Shaping a small helical binder for phenolic acid decarboxylase

How does a helix grip a surface that is greasy and polar at once? This site on a fungal phenolic acid decarboxylase is built from strands and neighbouring loops, with aromatic and aliphatic side chains lying among amides, serines and arginines. A binder has to cover the hydrocarbon without leaving buried polar groups short of partners.

The target sequence is: MGLPQFFTHSALHPSFKDDILDTHLVYDYDAADENGNPEKWRYEFWFFSENRVIYSIHGGPMKGRLNYQTCAYQCVRPGEIWQCNFLEETGTFVSLIYDIPNKRISTGAAFSKGHWEQPQDAHGDKRNPEDLERWRALSKLGTQTERLVLAEQASILEVFKGAGQLQPIAKDAPTF

The starting binder, 65 residues long, is: SKSLPRDEFVDRVLDNYQSKFKFYLEEAKKAEESGDYDDDYVDLLYMVARAYYLAYLNLQQVLRS

The two are predicted to dock like this:
């Protein structure tokens, strides 16, 4: 039996092209450092295609991480709210809600035990085979119920079309 | 915006996530009980089910804020 089609979706709402496709977000999570002082964690996120996202992390515990994932989009309200969901090789699941008119991001993440307890091994770049294999190893630590769930909010600083400084991938690049 | 009001668009999305959560949870249980699949495949099915559950919860949380 093949892998489940988690990241498939029904036909996307026609507004996908304008709302999501090729859109590049730069945003800061409202976070805190180890001492509780306010700190901004900057992320870049590019809705590359109907089933792929590409991102780069510039601040916070995962600073330096470069990744791309198969994703599933859900139009909540055309022109207003979209949800982008993806499962990562670390075993971590991410659900990103993009609020277009208010320029806000609401992200829920369920970290695998491996990713949360050994975050050093989740750094790197998916394009590096050694990093990818290390990420896959993290997903096997613990059980599927041993997850740390976090909810984070972010303010969007920039919205534009195109790659910016992110590197594109092949249209059918393998993920997961 | 302070919160996302619940309406028929949002209800449709929440129903879809819930349906997919239930579907993949049942597929995971069937695969596990059959003994025909390795543990990694069974774990993947459980992961997918839980991912839909998280997507459901994340959307719900935006509605309450």

All structures and binding effects here are model predictions and should not be taken for experimental results. The binder meets the target mainly through two helices, with the second supplying most of the contacts. Each design is compared with the baseline, meaning the best design so far, beginning with the starting binder.

Is V48T/N58H predicted to bind more strongly than the baseline? Yes, and it becomes the baseline. Binder N58 hydrogen-bonds to the side chain and backbone of target S95 and rests against I97. Histidine keeps all this, adds a hydrogen bond to S106 and spreads over T107 and G108. Binder position 48, meanwhile, lets go of target F6. The broad, polar ring is the likelier source of the gain, though the changes come together.

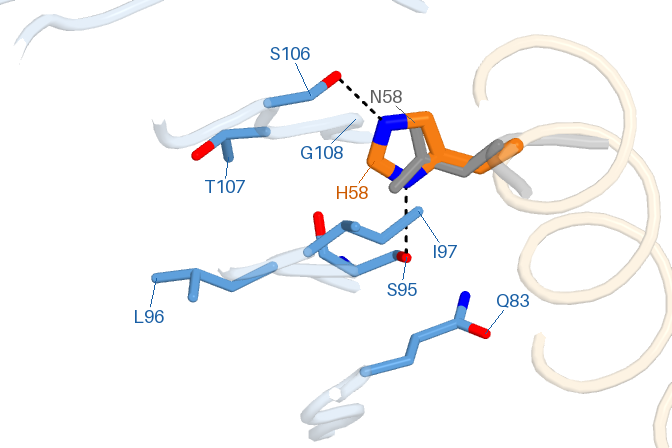
N58H near target S95, I97, S106 and G108, with the old side chain gray, the new one orange and target residues blue. Dashes in these pictures mark polar contacts in a single prediction; the description keeps to bonds found in a majority of the models.

What is the expected effect of Y17K/R50K? It should diminish binding. Binder Y17 lies against target Q74 and Q83 and hydrogen-bonds to Q83 and N85, whereas lysine keeps only the bond to Q83. Binder R50 bonds to the backbone of target Q144, which K50 merely grazes. Flexible lysines seem poor substitutes for these flat groups.

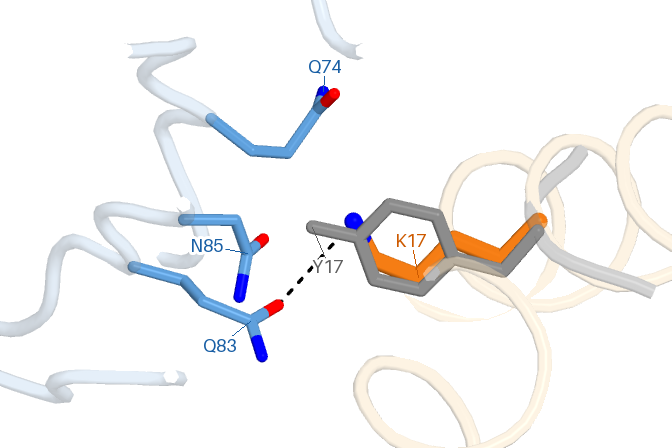
Y17K beside target Q74, Q83 and N85.

Does A51N/L59K reduce the predicted affinity? Yes, sharply, and no reliable bound arrangement emerges. In the baseline, binder A51 sits against target L87 and F93, and binder L59 against V76 and I97. Both changes bring polar groups to hydrocarbon surfaces, where shedding water is costly, and either could be responsible.

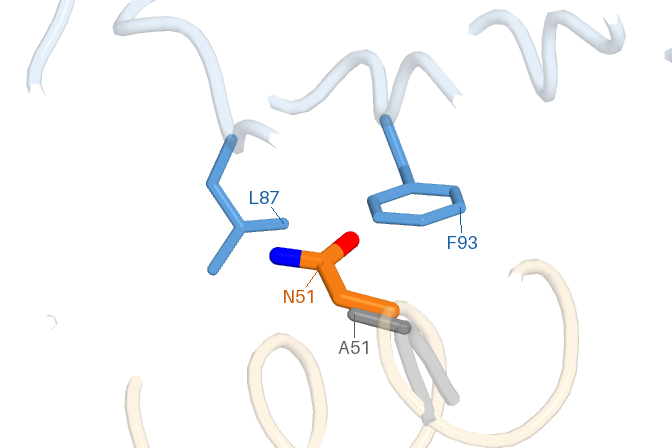
A51N laid onto the earlier design's pose, near target L87 and F93.

Does K20M/L59N give the target a stronger predicted partner? No, a far weaker one, again without a dependable pose. Binder K20 only brushes target F6, so it has little contact to lose. Suspicion falls on L59N, which offers an amide to the nonpolar V76 and I97 of the target.

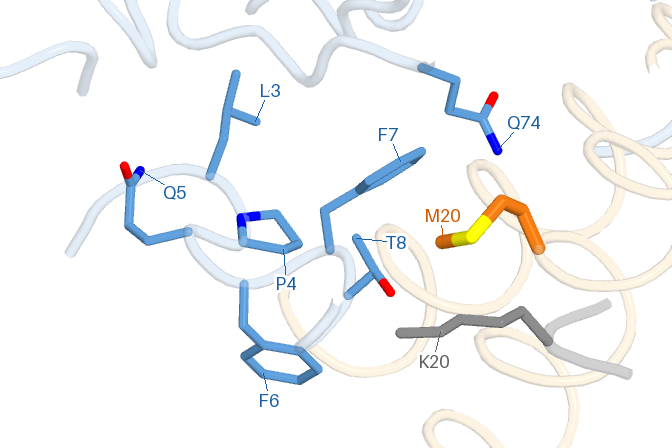
K20M near target residues L3 to T8 and Q74.

Is K20M/H58N a stronger binder in the model? No, it is weaker. Binder M20 reaches target F7, but N58 covers less than histidine, giving up the close fit against target S106, T107 and G108. This supports the case for the ring. Since a pose survives with M20, it also points to L59N as the previous design's main trouble.

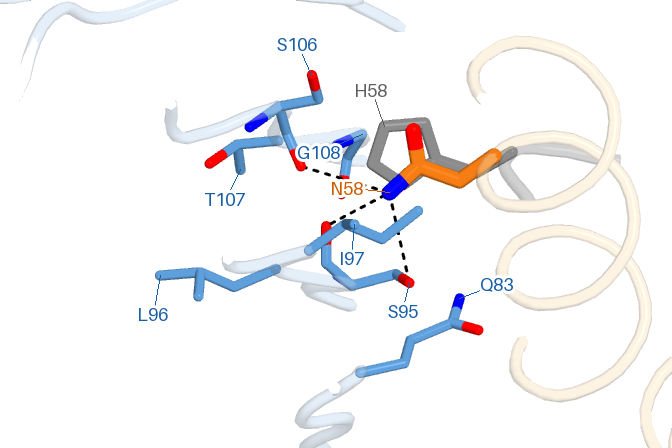
H58N beside target S95, I97, S106, T107 and G108.

What should we expect from Y24F/A55V/H58S? Much poorer binding, with no convincing placement on the target. Binder Y24 hardly meets target Q5, but A55 lies close to F93 and bonds through its backbone to Q83. Valine's branch may crowd that spot, while serine is too short to span what binder H58 covers. We cannot separate these effects.

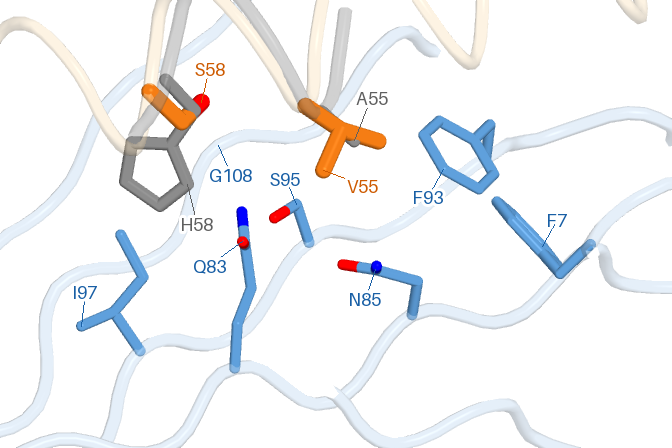
H58S and A55V among target Q83, N85, F93, S95 and I97.

Does F9Q/K20L lower the computed affinity? No, it raises it, and both changes join the baseline. Binder position 9 moves from target C75 and V76 to R77, a reasonable neighbour for a polar glutamine. Binder L20 meets target H9, and binder Y24 and T48 pick up contacts with the target's Q5 backbone and F6. The gain may come from a better seat along this edge.

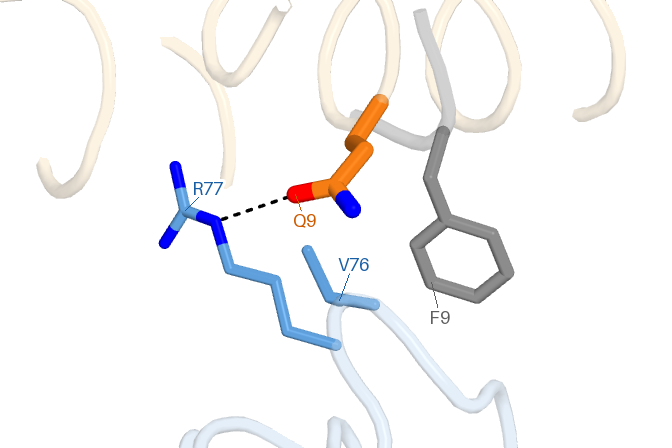
F9Q near target V76 and R77, with the old binder laid onto the new pose.

Would L45M/A51Y/L59Y make a stronger partner for the target? No, the prediction is far weaker, and the pose becomes uncertain. Binder L45 has no lasting contact, but A51 faces target L87 and F93, and L59 faces V76 and I97. A rigid tyrosine ring may simply be too bulky for one or both places.

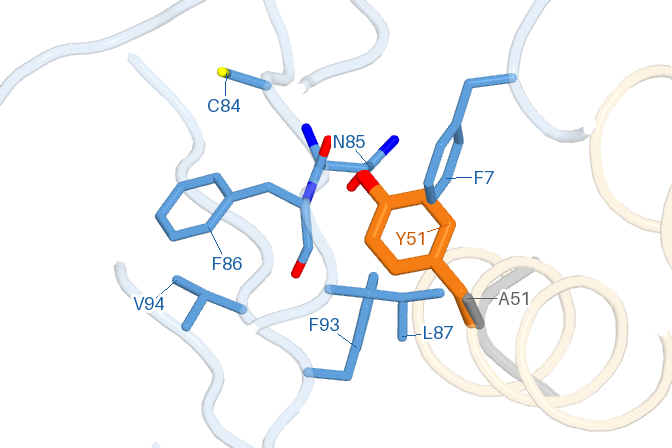
A51Y laid onto the earlier design's pose, near target N85, L87 and F93.

Is N16L/Y17A/L44A predicted to hold on more tightly? No, far less tightly. Binder position 16 only skims target Q74 before and after. Alanine at 17, however, forfeits the hydrogen bonds to target Q83 and N85, and alanine at 44 no longer reaches target P4. Stripping contacts from both helices probably explains the fall.

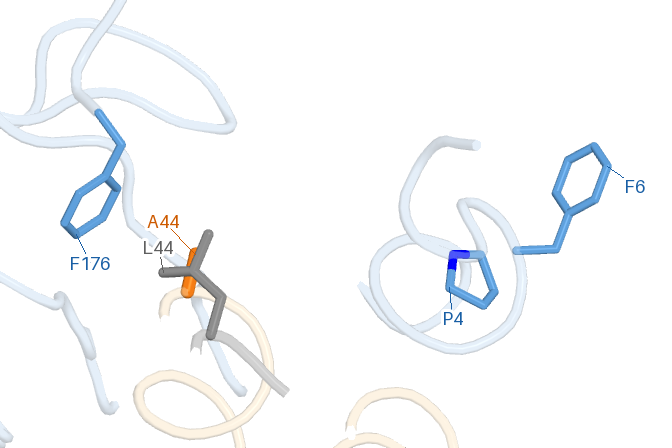
L44A near target P4, F6 and F176.

How is Y24F/T48Y/A55T expected to affect binding? It should weaken it greatly. Without its hydroxyl, binder F24 loses the bond to target Q5's backbone and leans on F7. Binder Y48 trades target F6 for P4, displacing binder L44 from that contact, and T55 presses against target Q83 and N85. The new contacts do not explain so large a loss, although threonine shares valine's branched shape.

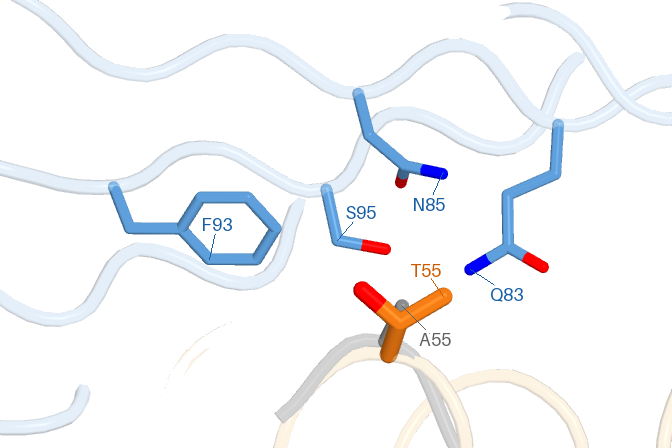
A55T among target Q83, N85, F93 and S95.

Does L44S/H58N cost predicted affinity? Yes, it does. Binder S44 still touches target P4, though with less hydrocarbon to offer. Binder N58 bonds to the backbone of target S95, S106 and G108, yet again covers less surface than histidine. Hydrogen bonds alone apparently cannot replace the ring.

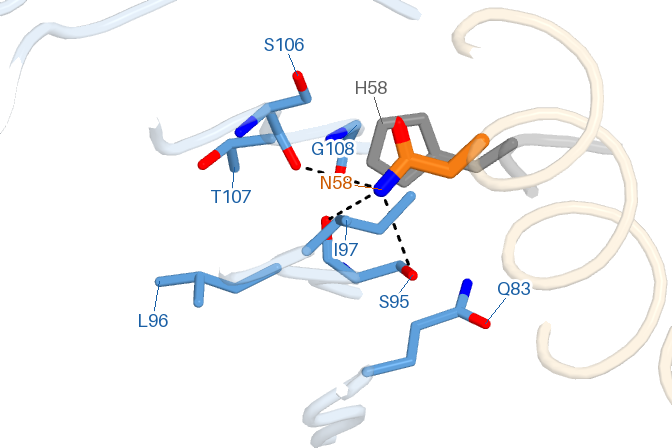
H58N near target S95, S106, T107 and G108.

Does the target gain a stronger modelled partner in Y41R/A55G/L59I? No, a much weaker one. Binder R41 finds target M1, where tyrosine had no stable contact. G55 keeps its backbone bond to target Q83, but glycine tends to loosen a helix. I59 stays on target I97 while exchanging V76 for Q83, so even leucine's isomer may fit poorly here.

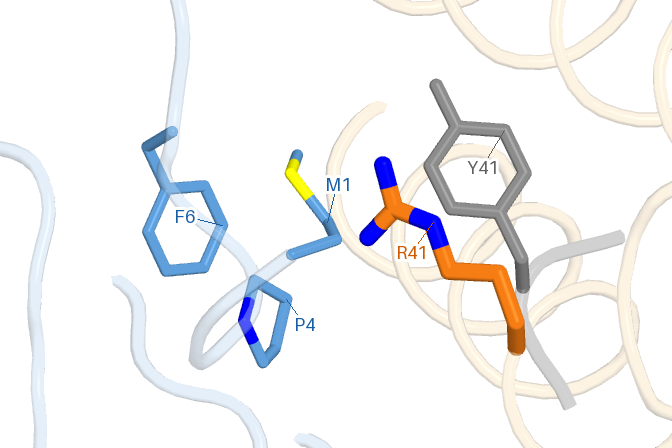
Y41R near target M1, P4 and F6.

Is Q9Y/Y17H/H58L computed to outbind the baseline? No, it falls far short. Binder Y9 leaves target R77 for H13 and P78, and binder H17 preserves the bonds to target Q83 and N85. Binder L58 still touches target S95, I97 and G108, but all the hydrogen bonds at that position vanish. Covering serines with a purely nonpolar side chain is a plausible cause.

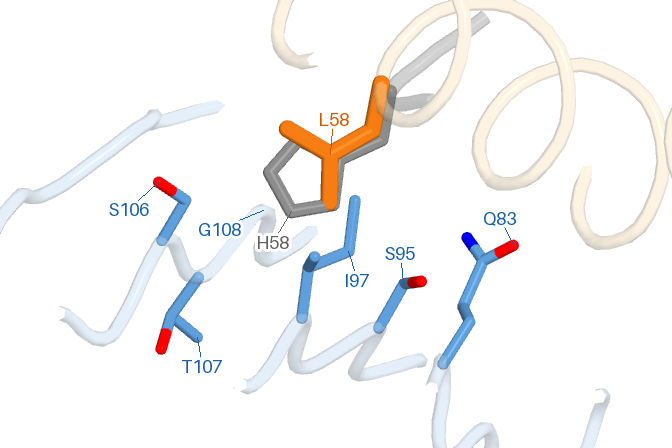
H58L beside target S95, I97, S106 and G108.

What is the predicted effect of R6L/Y41F? Essentially none, so the baseline stays. Leucine removes the like-charge encounter between binder R6 and target R77 and adds contact with I81, while binder F41 meets target M1 and L3. Both look helpful on paper, and the contacts do not tell us why nothing is gained.

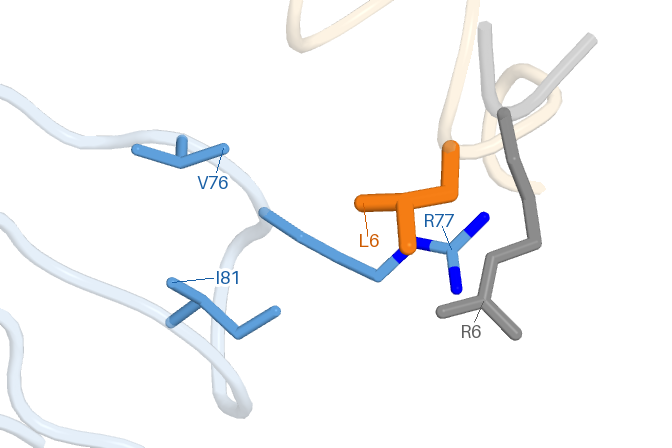
R6L near target V76, R77 and I81.

Does A51D/A55M/Q61R reduce the modelled affinity? No, it raises it, and all three changes are carried forward. Binder D51 gives up target L87, lies against F6 and F93, and forms a salt bridge with R147. That pairing may pay for a polar group here in a way neutral asparagine cannot. Binder M55 keeps the backbone bond to target Q83 and extends its unbranched chain to F6, N85 and F93. Binder position 61 makes no persistent contact either way. The credit probably belongs to 51, 55 or both.

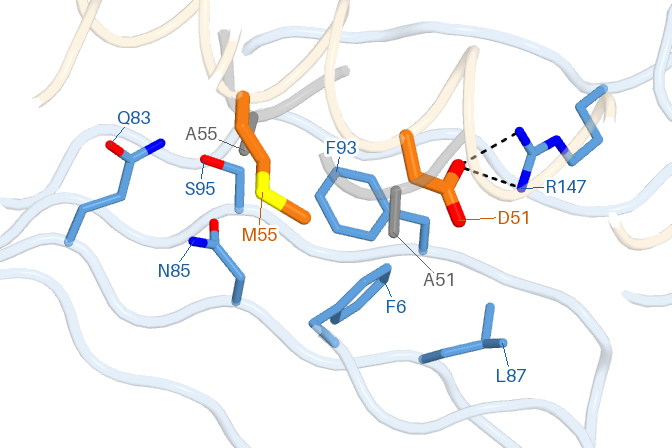
A55M and A51D among target F6, N85, F93 and R147.

Is M47L/M55K predicted to give the target a stronger partner? No, a far weaker one, and the binder shifts position. Binder M47 rests on target L87, Q144 and R147, but the shorter leucine scarcely reaches the first two. Binder K55 gains a hydrogen bond to target N85 but loses F6, and puts a charge beside F93. Lost nonpolar contact and a partly buried charge could both contribute.

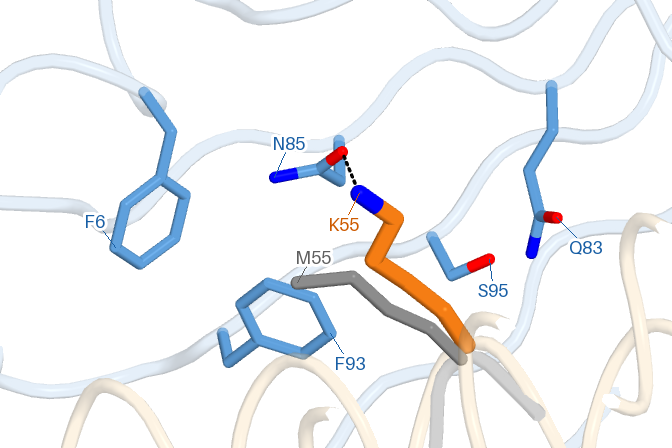
M55K near target F6, Q83, N85 and F93.

The best design overall therefore combines F9Q/K20L/V48T/A51D/A55M/N58H/Q61R. It is predicted to bind far better than the starting binder, with a confidently modelled interface.

Its sequence is: SKSLPRDEQVDRVLDNYQSLFKFYLEEAKKAEESGDYDDDYVDLLYMTARDYYLMYLHLQRVLRS

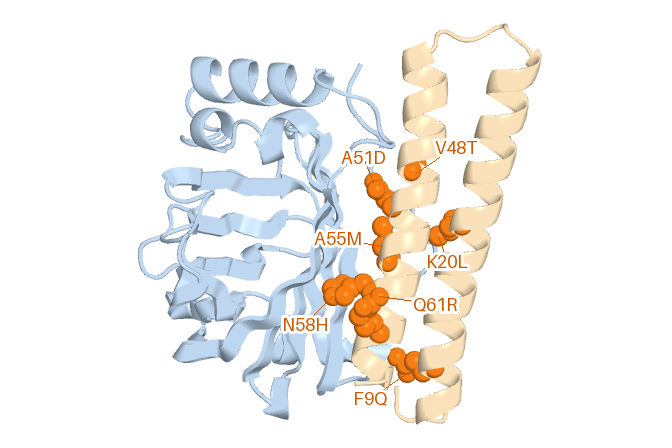
The final complex, with the target pale blue, the binder pale orange and side chains that differ from the start as orange spheres.

So what does this target want? On the binder's second helix, the predictions favor histidine at 58, both covering and hydrogen-bonding to the target strands around S95 and S106. They favor leucine at 59 against target V76 and I97, methionine at 55 against F6 and F93, and aspartate at 51 paired with R147. Binder M47 and L44 extend the nonpolar contact to target L87 and P4. On the first helix, they favor tyrosine at 17 for target Q74, Q83 and N85, with glutamine at 9 and leucine at 20 along the edge.

The predictions argue against replacing binder L59, shrinking H58 or making it nonpolar, trimming Y17 or L44, putting asparagine or tyrosine at 51, and putting valine, threonine, glycine or lysine at 55. Since every design carries several changes, these are inferences, strongest at 58 and 59, where the pattern recurs.